# Side-chain changes in a minibinder against a RelE/ParE family toxin

A leucine on one of the target's helices lay at the centre of the modelled site, where both helices of the binder closed around it. The target was a type II toxin-antitoxin system RelE/ParE family toxin from Acidimicrobiales, and the binder was a 63-residue minibinder.

Target sequence: MPTRSVRLRERAAADIDRAVDFYLAEADTEVALRFVDAVARAVGQISRSPQSGSLQFSYELEIPGLRVRPLARFPYLVFYVVVDDVVDVWRILHTRRDIPSAIGDQIGT

Starting design: MKKKGKKPSPDEFNYYMDLFRFLKRILKAAGGSDPRLYEELVRKLEKLSEEIIEELEEEEEAA

Every structure and effect reported here came from a computed prediction of the interface, and none was measured.

In the starting model, the binder's first helix laid Y15, F22 and I26 along a largely nonpolar face of the target, while its R21 and R25 paired with target aspartates. The second helix helped cover the central leucine, target L33. Each mutant was made from the working design, meaning the best design up to that point, and was compared with it.

## 1. L37V

With L37V, predicted binding deteriorated sharply relative to the starting design. L37, on the binder's second helix, had rested against target T29 and E30, and the mutant could not be placed on the target with confidence. Valine is shorter than leucine and less favorable in a helix, which may have mattered in this background, but no reliable contacts were available to support that reading. The swap was dropped.

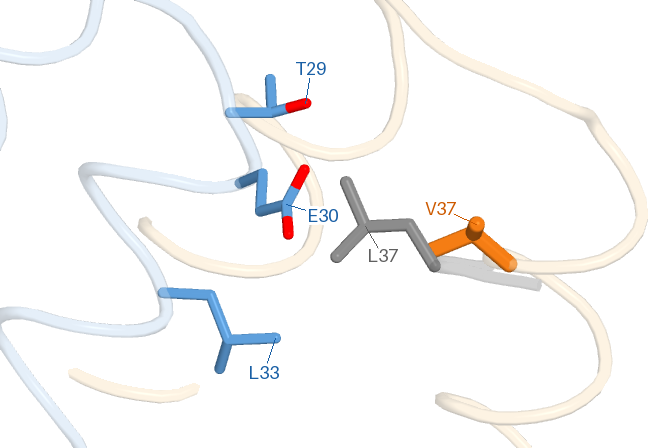
L37V overlaid on the earlier design's pose, with the old side chain in gray, the new one in orange and target T29, E30 and L33 in blue. Here and below, any dashes link polar atoms that lie close in one sampled model; the text follows the consensus of the predictions, so the two can differ.

## 2. P8E, L23A and I26V

Together, P8E, L23A and I26V within the binder's first helix strongly disfavored predicted binding. Binder I26 had been nested among target V20, T29, A32, L33 and V36, and binder L23 had also touched V36, whereas P8 had no stable partner. The mutant had no reliable bound arrangement. Shortening both nonpolar side chains plausibly left this patch poorly filled, although no single swap could be blamed. The starting design was kept.

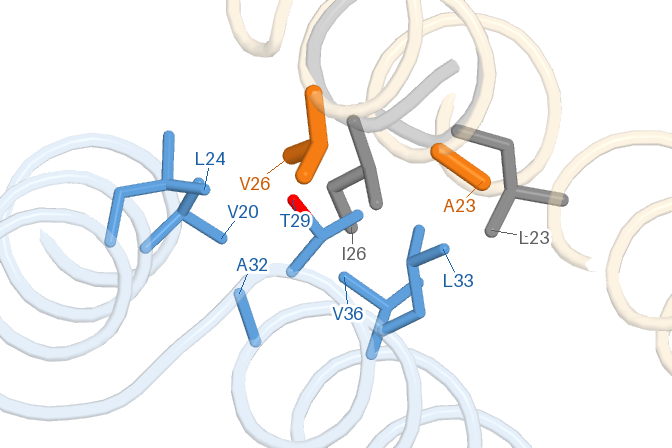
I26V and L23A beside target V20, L24, T29, A32, L33 and V36.

## 3. K4R, P8E, D18Q and E55L

Taken as a set, K4R, P8E, D18Q and E55L appeared to favor binding in the model. On the binder's first helix, D18 had only grazed target L8 and A13, and the new glutamine settled against L8. A longer, uncharged side chain may suit that nonpolar surface better than a carboxylate, which is costly to strip of water. Binder positions 4, 8 and 55 had no persistent contact before or after, so D18Q was the most visible candidate, though it was not isolated. All four swaps entered the working design.

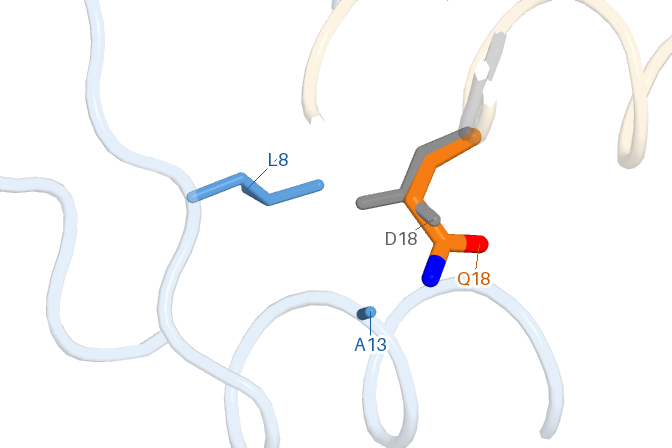
D18Q beside target L8 and A13.

## 4. E12L, R25K and E60A

Here E12L, R25K and E60A were examined, and predicted binding was enhanced. Binder E12 gave up a hydrogen bond to target S5, and the leucine that replaced it brushed P2, S5 and V6. Binder K25 kept the arginine's salt bridges to target D17 and D21 and also lay against L24, a setting suited to lysine's charged tip and hydrocarbon stem. Position 60 remained out of contact.

Elsewhere, binder Y16 and E51 met target P2 and M1, respectively, while binder L19 lost its packing with A40 and I26 with V36. The gain could not be assigned to one swap, and all three were carried forward.

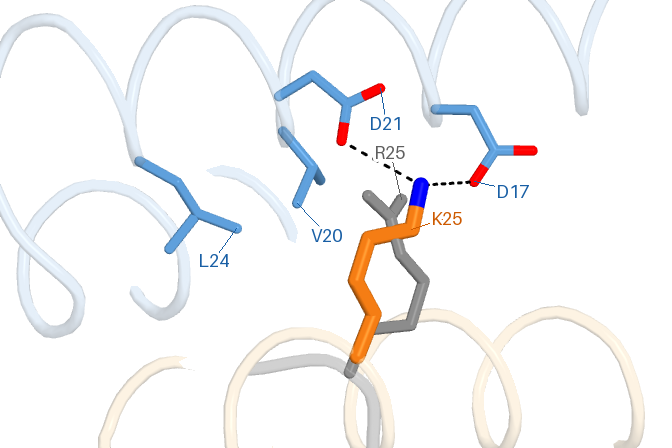
R25K beside target D17, V20, D21 and L24.

## 5. N14Q, A30K and L41F

N14Q, A30K and L41F in the binder were expected to lower affinity greatly. Binder A30 had sat against target T29, which the lysine scarcely reached. F41 still covered target L33, and Q14 lost the asparagine's faint touch on target L8.

Other parts of the interface shifted too: binder Q18, L23 and I26 came away from target A13, V36 and L33, respectively, and binder K44 approached the like-charged target R34, although binder L12 gained packing with V6. The bulkier residues at 30 and 41 may have disturbed how the helices were seated. None of the swaps was kept.

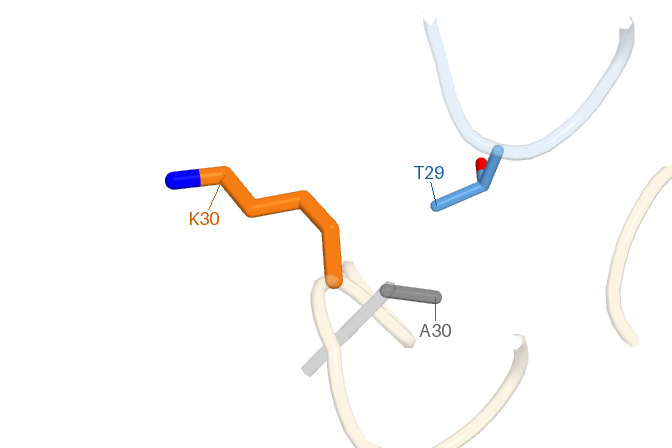
A30K beside target T29.

## 6. F13R

With F13R, predicted binding improved over the working design. Neither phenylalanine nor arginine at this first-helix position held a contact with the target, and the only new packing was between binder E8 and target V86. The contacts therefore offered no direct explanation, though a charged residue may be better suited than an aromatic one to a position outside the interface. R13 joined the working design.

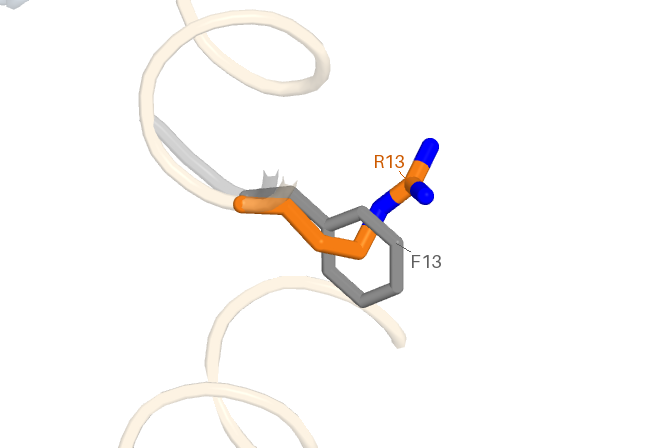
F13R, with no target residue near enough to be drawn.

## 7. L23A

L23A, within the binding region of the first helix, disfavored predicted binding. The leucine had reached target V36, and alanine's methyl group made no lasting contact. Because the swap stood alone this time, it suggested that even this modest piece of nonpolar packing contributed. L23 was retained.

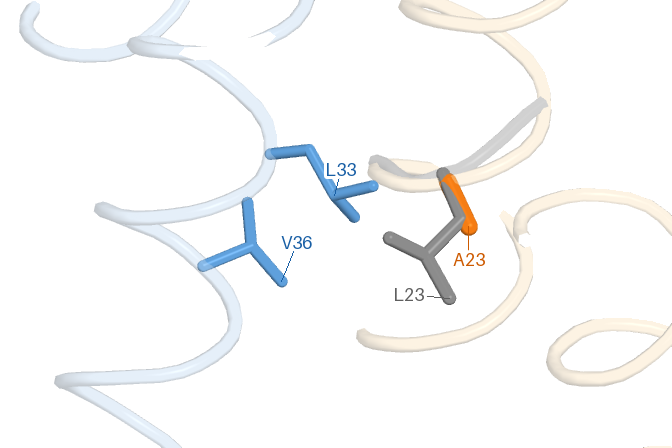
L23A beside target L33 and V36.

## 8. E8M, L19F, I26L and L37Y

Taken together, E8M, L19F, I26L and L37Y appeared to disfavor modelled binding severely. Binder E8 had made a backbone hydrogen bond to target S5 and lain against S5 and V86. Methionine kept none of this, although binder S9 picked up a hydrogen bond to S5. F19 spread over target V36, V39 and A40, where leucine had made only glancing contact.

Binder L26 kept target A32 and L33 but exchanged V20 and T29 for L24, and Y37 kept E30 but left T29. Binder A30 also parted from T29, and L23 from V36. The added packing at position 19 was thus accompanied by an uncovering of T29, a possible source of the loss. The set was discarded.

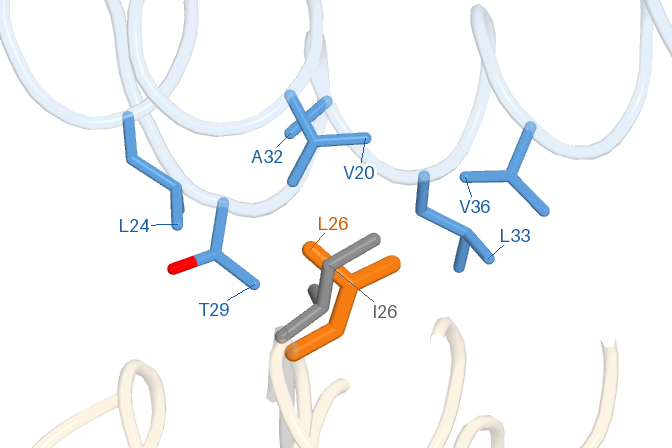
I26L beside target V20, L24, T29, A32, L33 and V36.

## 9. R21Q, A30V, E40S and K44S

This mutant combined R21Q, A30V, E40S and K44S, and predicted binding was diminished. Binder Q21 lost the arginine's salt bridge to target D17, while V30 still met T29. On the second helix, E40 and K44 had both leaned on target L33 and had paired with R34 and D37, respectively. The short serines reached none of these.

Binder Q18 gained a hydrogen bond to the backbone of target L8 but left A13, and I26 left T29. The lost charge pairs and packing probably outweighed any relief from removing E40 from the vicinity of the acidic D37. The working design was unchanged.

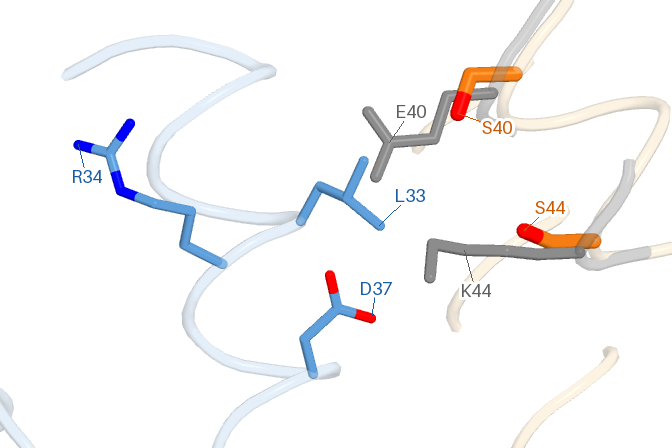
E40S and K44S beside target L33, R34 and D37.

## 10. L37V

L37V, now made in the working design, was expected to leave affinity essentially intact. Valine lay against target T29 and E30 as leucine had. The same swap had been very damaging in the starting design, so the changes adopted since may have made the interface less dependent on this position. The effect of a swap in one background evidently need not carry over to another. L37 stayed.

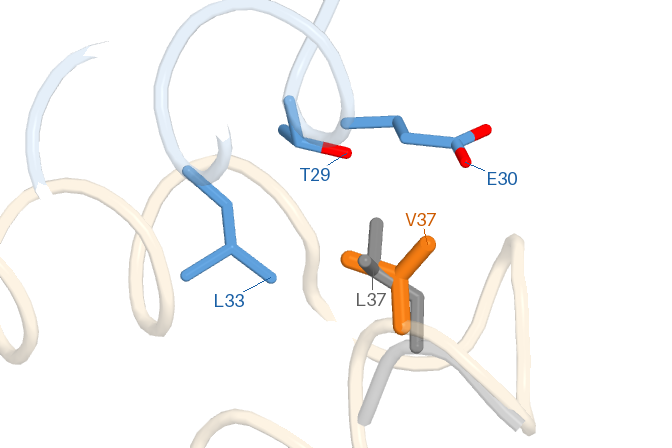
L37V beside target T29, E30 and L33.

## 11. L37V, Y38G and K44M

With L37V, Y38G and K44M, predicted binding fell far below that of the working design. Binder V37 again kept target T29 and E30. M44 lay across target L33, V36 and D37 but could not reproduce the lysine's salt bridge to D37. Position 38 had no stable target contact with either residue, but glycine tends to destabilize a helix.

Since L37V alone had been tolerated in this background, the lost charge pair, a loosened second helix or both were the likelier causes. The mutant was set aside.

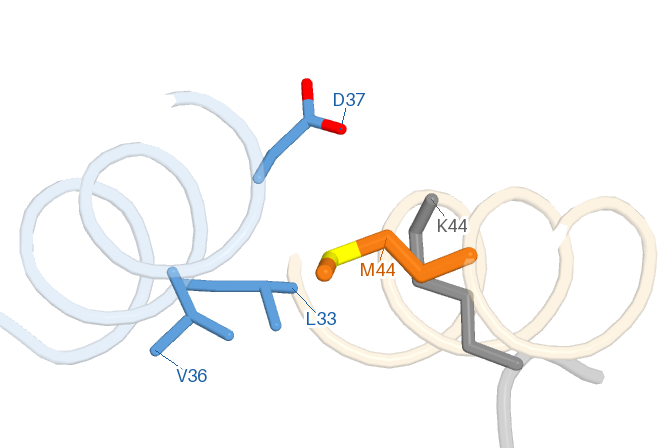
K44M beside target L33, V36 and D37.

## 12. K25A

K25A, within the binding region of the first helix, strongly disfavored predicted binding. The lysine had bridged target D17 and D21 while resting on L24, and with alanine no dependable complex emerged. The aspartates lie about one helical turn apart, so a long cationic side chain can reach both. This single swap suggested that the pairing helped hold the binder in register. K25 was kept.

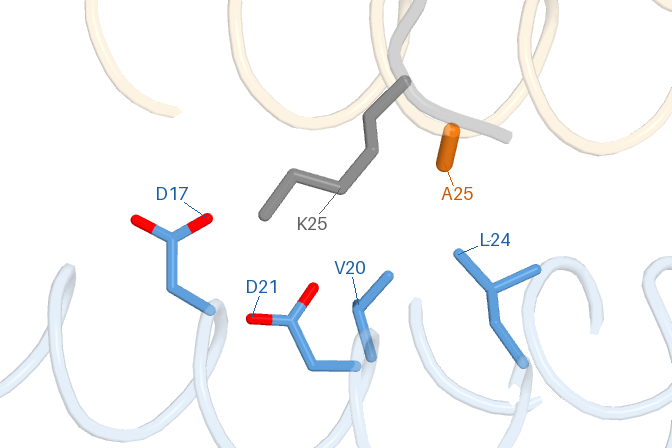
K25A overlaid on the earlier design's pose, beside target D17, V20, D21 and L24.

## 13. R21M, K25I and E40L

As a group, R21M, K25I and E40L appeared to disfavor binding heavily in the prediction. Each replaced a salt-bridging residue with a nonpolar one: binder R21 had paired with target D17, K25 with D17 and D21, and E40 with R34. The mutant's position on the target was uncertain. Given the K25A result, losing the lysine might have sufficed, and the added hydrophobic bulk did not compensate. None of these swaps was adopted.

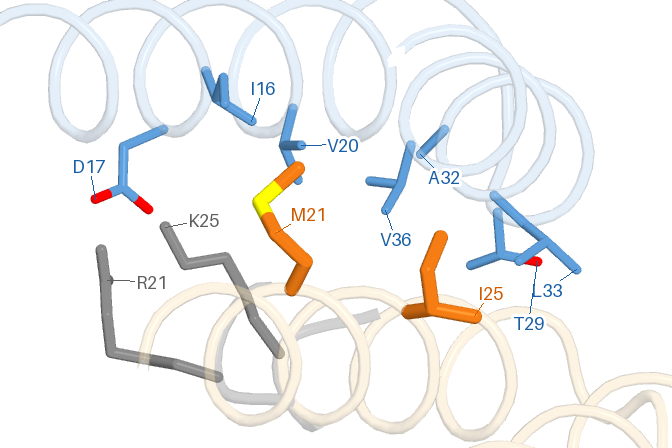
K25I and R21M overlaid on the earlier design's pose, with target I16, D17, V20, T29, A32, L33 and V36.

## 14. R36K

Here R36K was examined, and predicted binding was largely unaffected. Neither residue at this second-helix position engaged the target, and the swap preserved the positive charge, which was consistent with a neutral result. The working design kept R36.

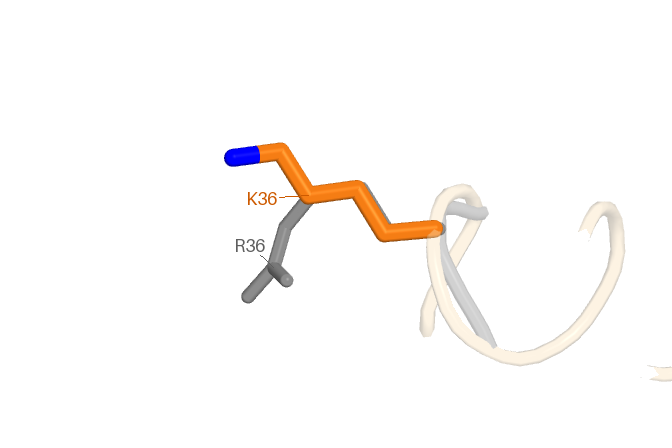
R36K, with no target residue near enough to be drawn.

## 15. F22Y

F22Y in the binder was expected to leave affinity about where it stood. The phenylalanine had sat among target A13, I16, D17 and V36. Tyrosine kept A13, I16 and D17 and added a hydrogen bond to the backbone of A13, but no longer pressed on V36. The polar gain may have roughly balanced the lost packing and the cost of burying a hydroxyl group. F22 remained.

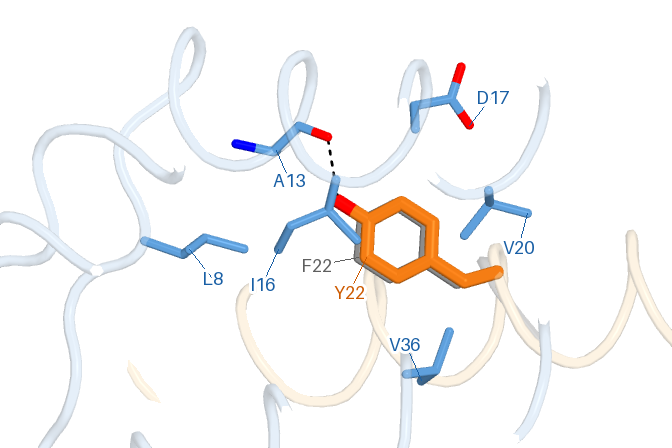
F22Y beside target L8, A13, I16, D17, V20 and V36.

## 16. L23I, K25S, I26F and E51R

With L23I, K25S, I26F and E51R, predicted binding deteriorated steeply. No trustworthy placement was found, so only the old contacts could inform an explanation. Serine lacked the charge and reach with which binder K25 had bridged target D17 and D21. Phenylalanine may have crowded the space that I26 occupied among target V20, T29, A32 and L33. Binder L23 had touched target V36, and E51 had only skimmed M1. The result resembled those of the other mutants that removed the charge at position 25, and the set was not adopted.

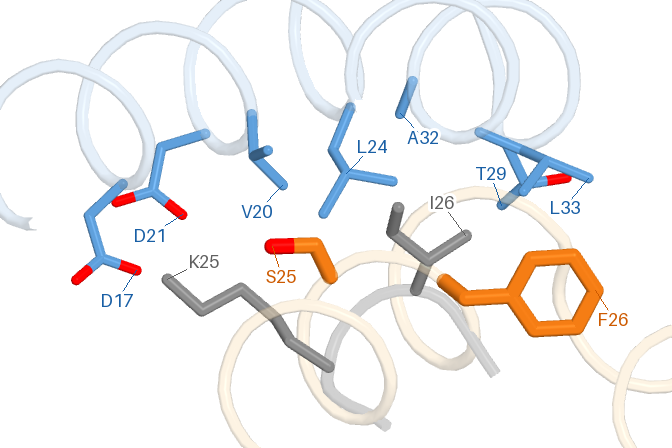
I26F and K25S overlaid on the earlier design's pose, with target D17, V20, D21, L24, T29, A32 and L33.

## The final design and the preferences of the target

The best design overall was mutant 6, which carried K4R, P8E, E12L, F13R, D18Q, R25K, E55L and E60A. It was predicted to bind far better than the starting design, and its interface was modelled with confidence.

Final design: MKKRGKKESPDLRNYYMQLFRFLKKILKAAGGSDPRLYEELVRKLEKLSEEIIELLEEEAEAA

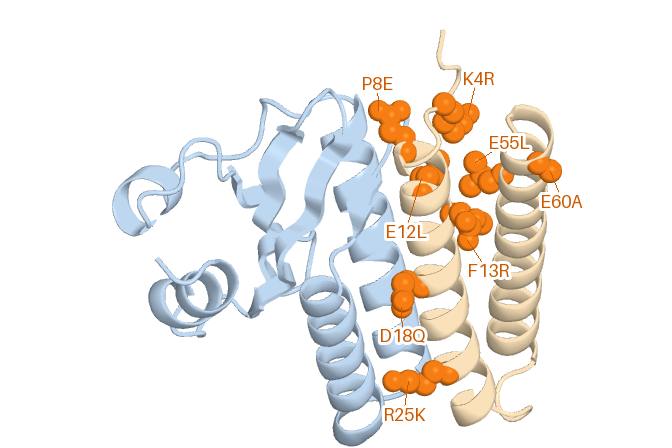
The whole final complex, with the target in pale blue, the binder in pale orange and the side chains that differ from the start as orange spheres.

The predictions favored a nonpolar stripe along the binder's first helix. It comprised an aromatic ring at 22, either phenylalanine or tyrosine, against target A13 and I16, leucine at 23 against V36, and isoleucine at 26 among V20, T29, A32 and L33. Binder Y15 extended the stripe to target V6, L8 and V43 but was never varied. Binder Q18 on target L8 and A13, E8 on S5 and V86, and L12, whose backbone hydrogen-bonded to that of V6, all arrived in favorable sets and were not tested singly.

Beside this stripe, the models favored a long, positively charged residue at 25 facing target D17 and D21, supported by binder R21. On the second helix, they favored E40, L41 and K44 over target L33, with the charged ends of E40 and K44 meeting R34 and D37. Leucine was the safer choice at binder position 37, since valine was tolerated only in the improved background.

The clearest changes to avoid were removing the charge at 25 and trimming L23 to alanine. With less certainty, because the swaps came in groups, the predictions also argued against replacing I26, putting large side chains at 30 and 37 around target T29, stripping the second helix of its salt bridges, and introducing glycine into that helix.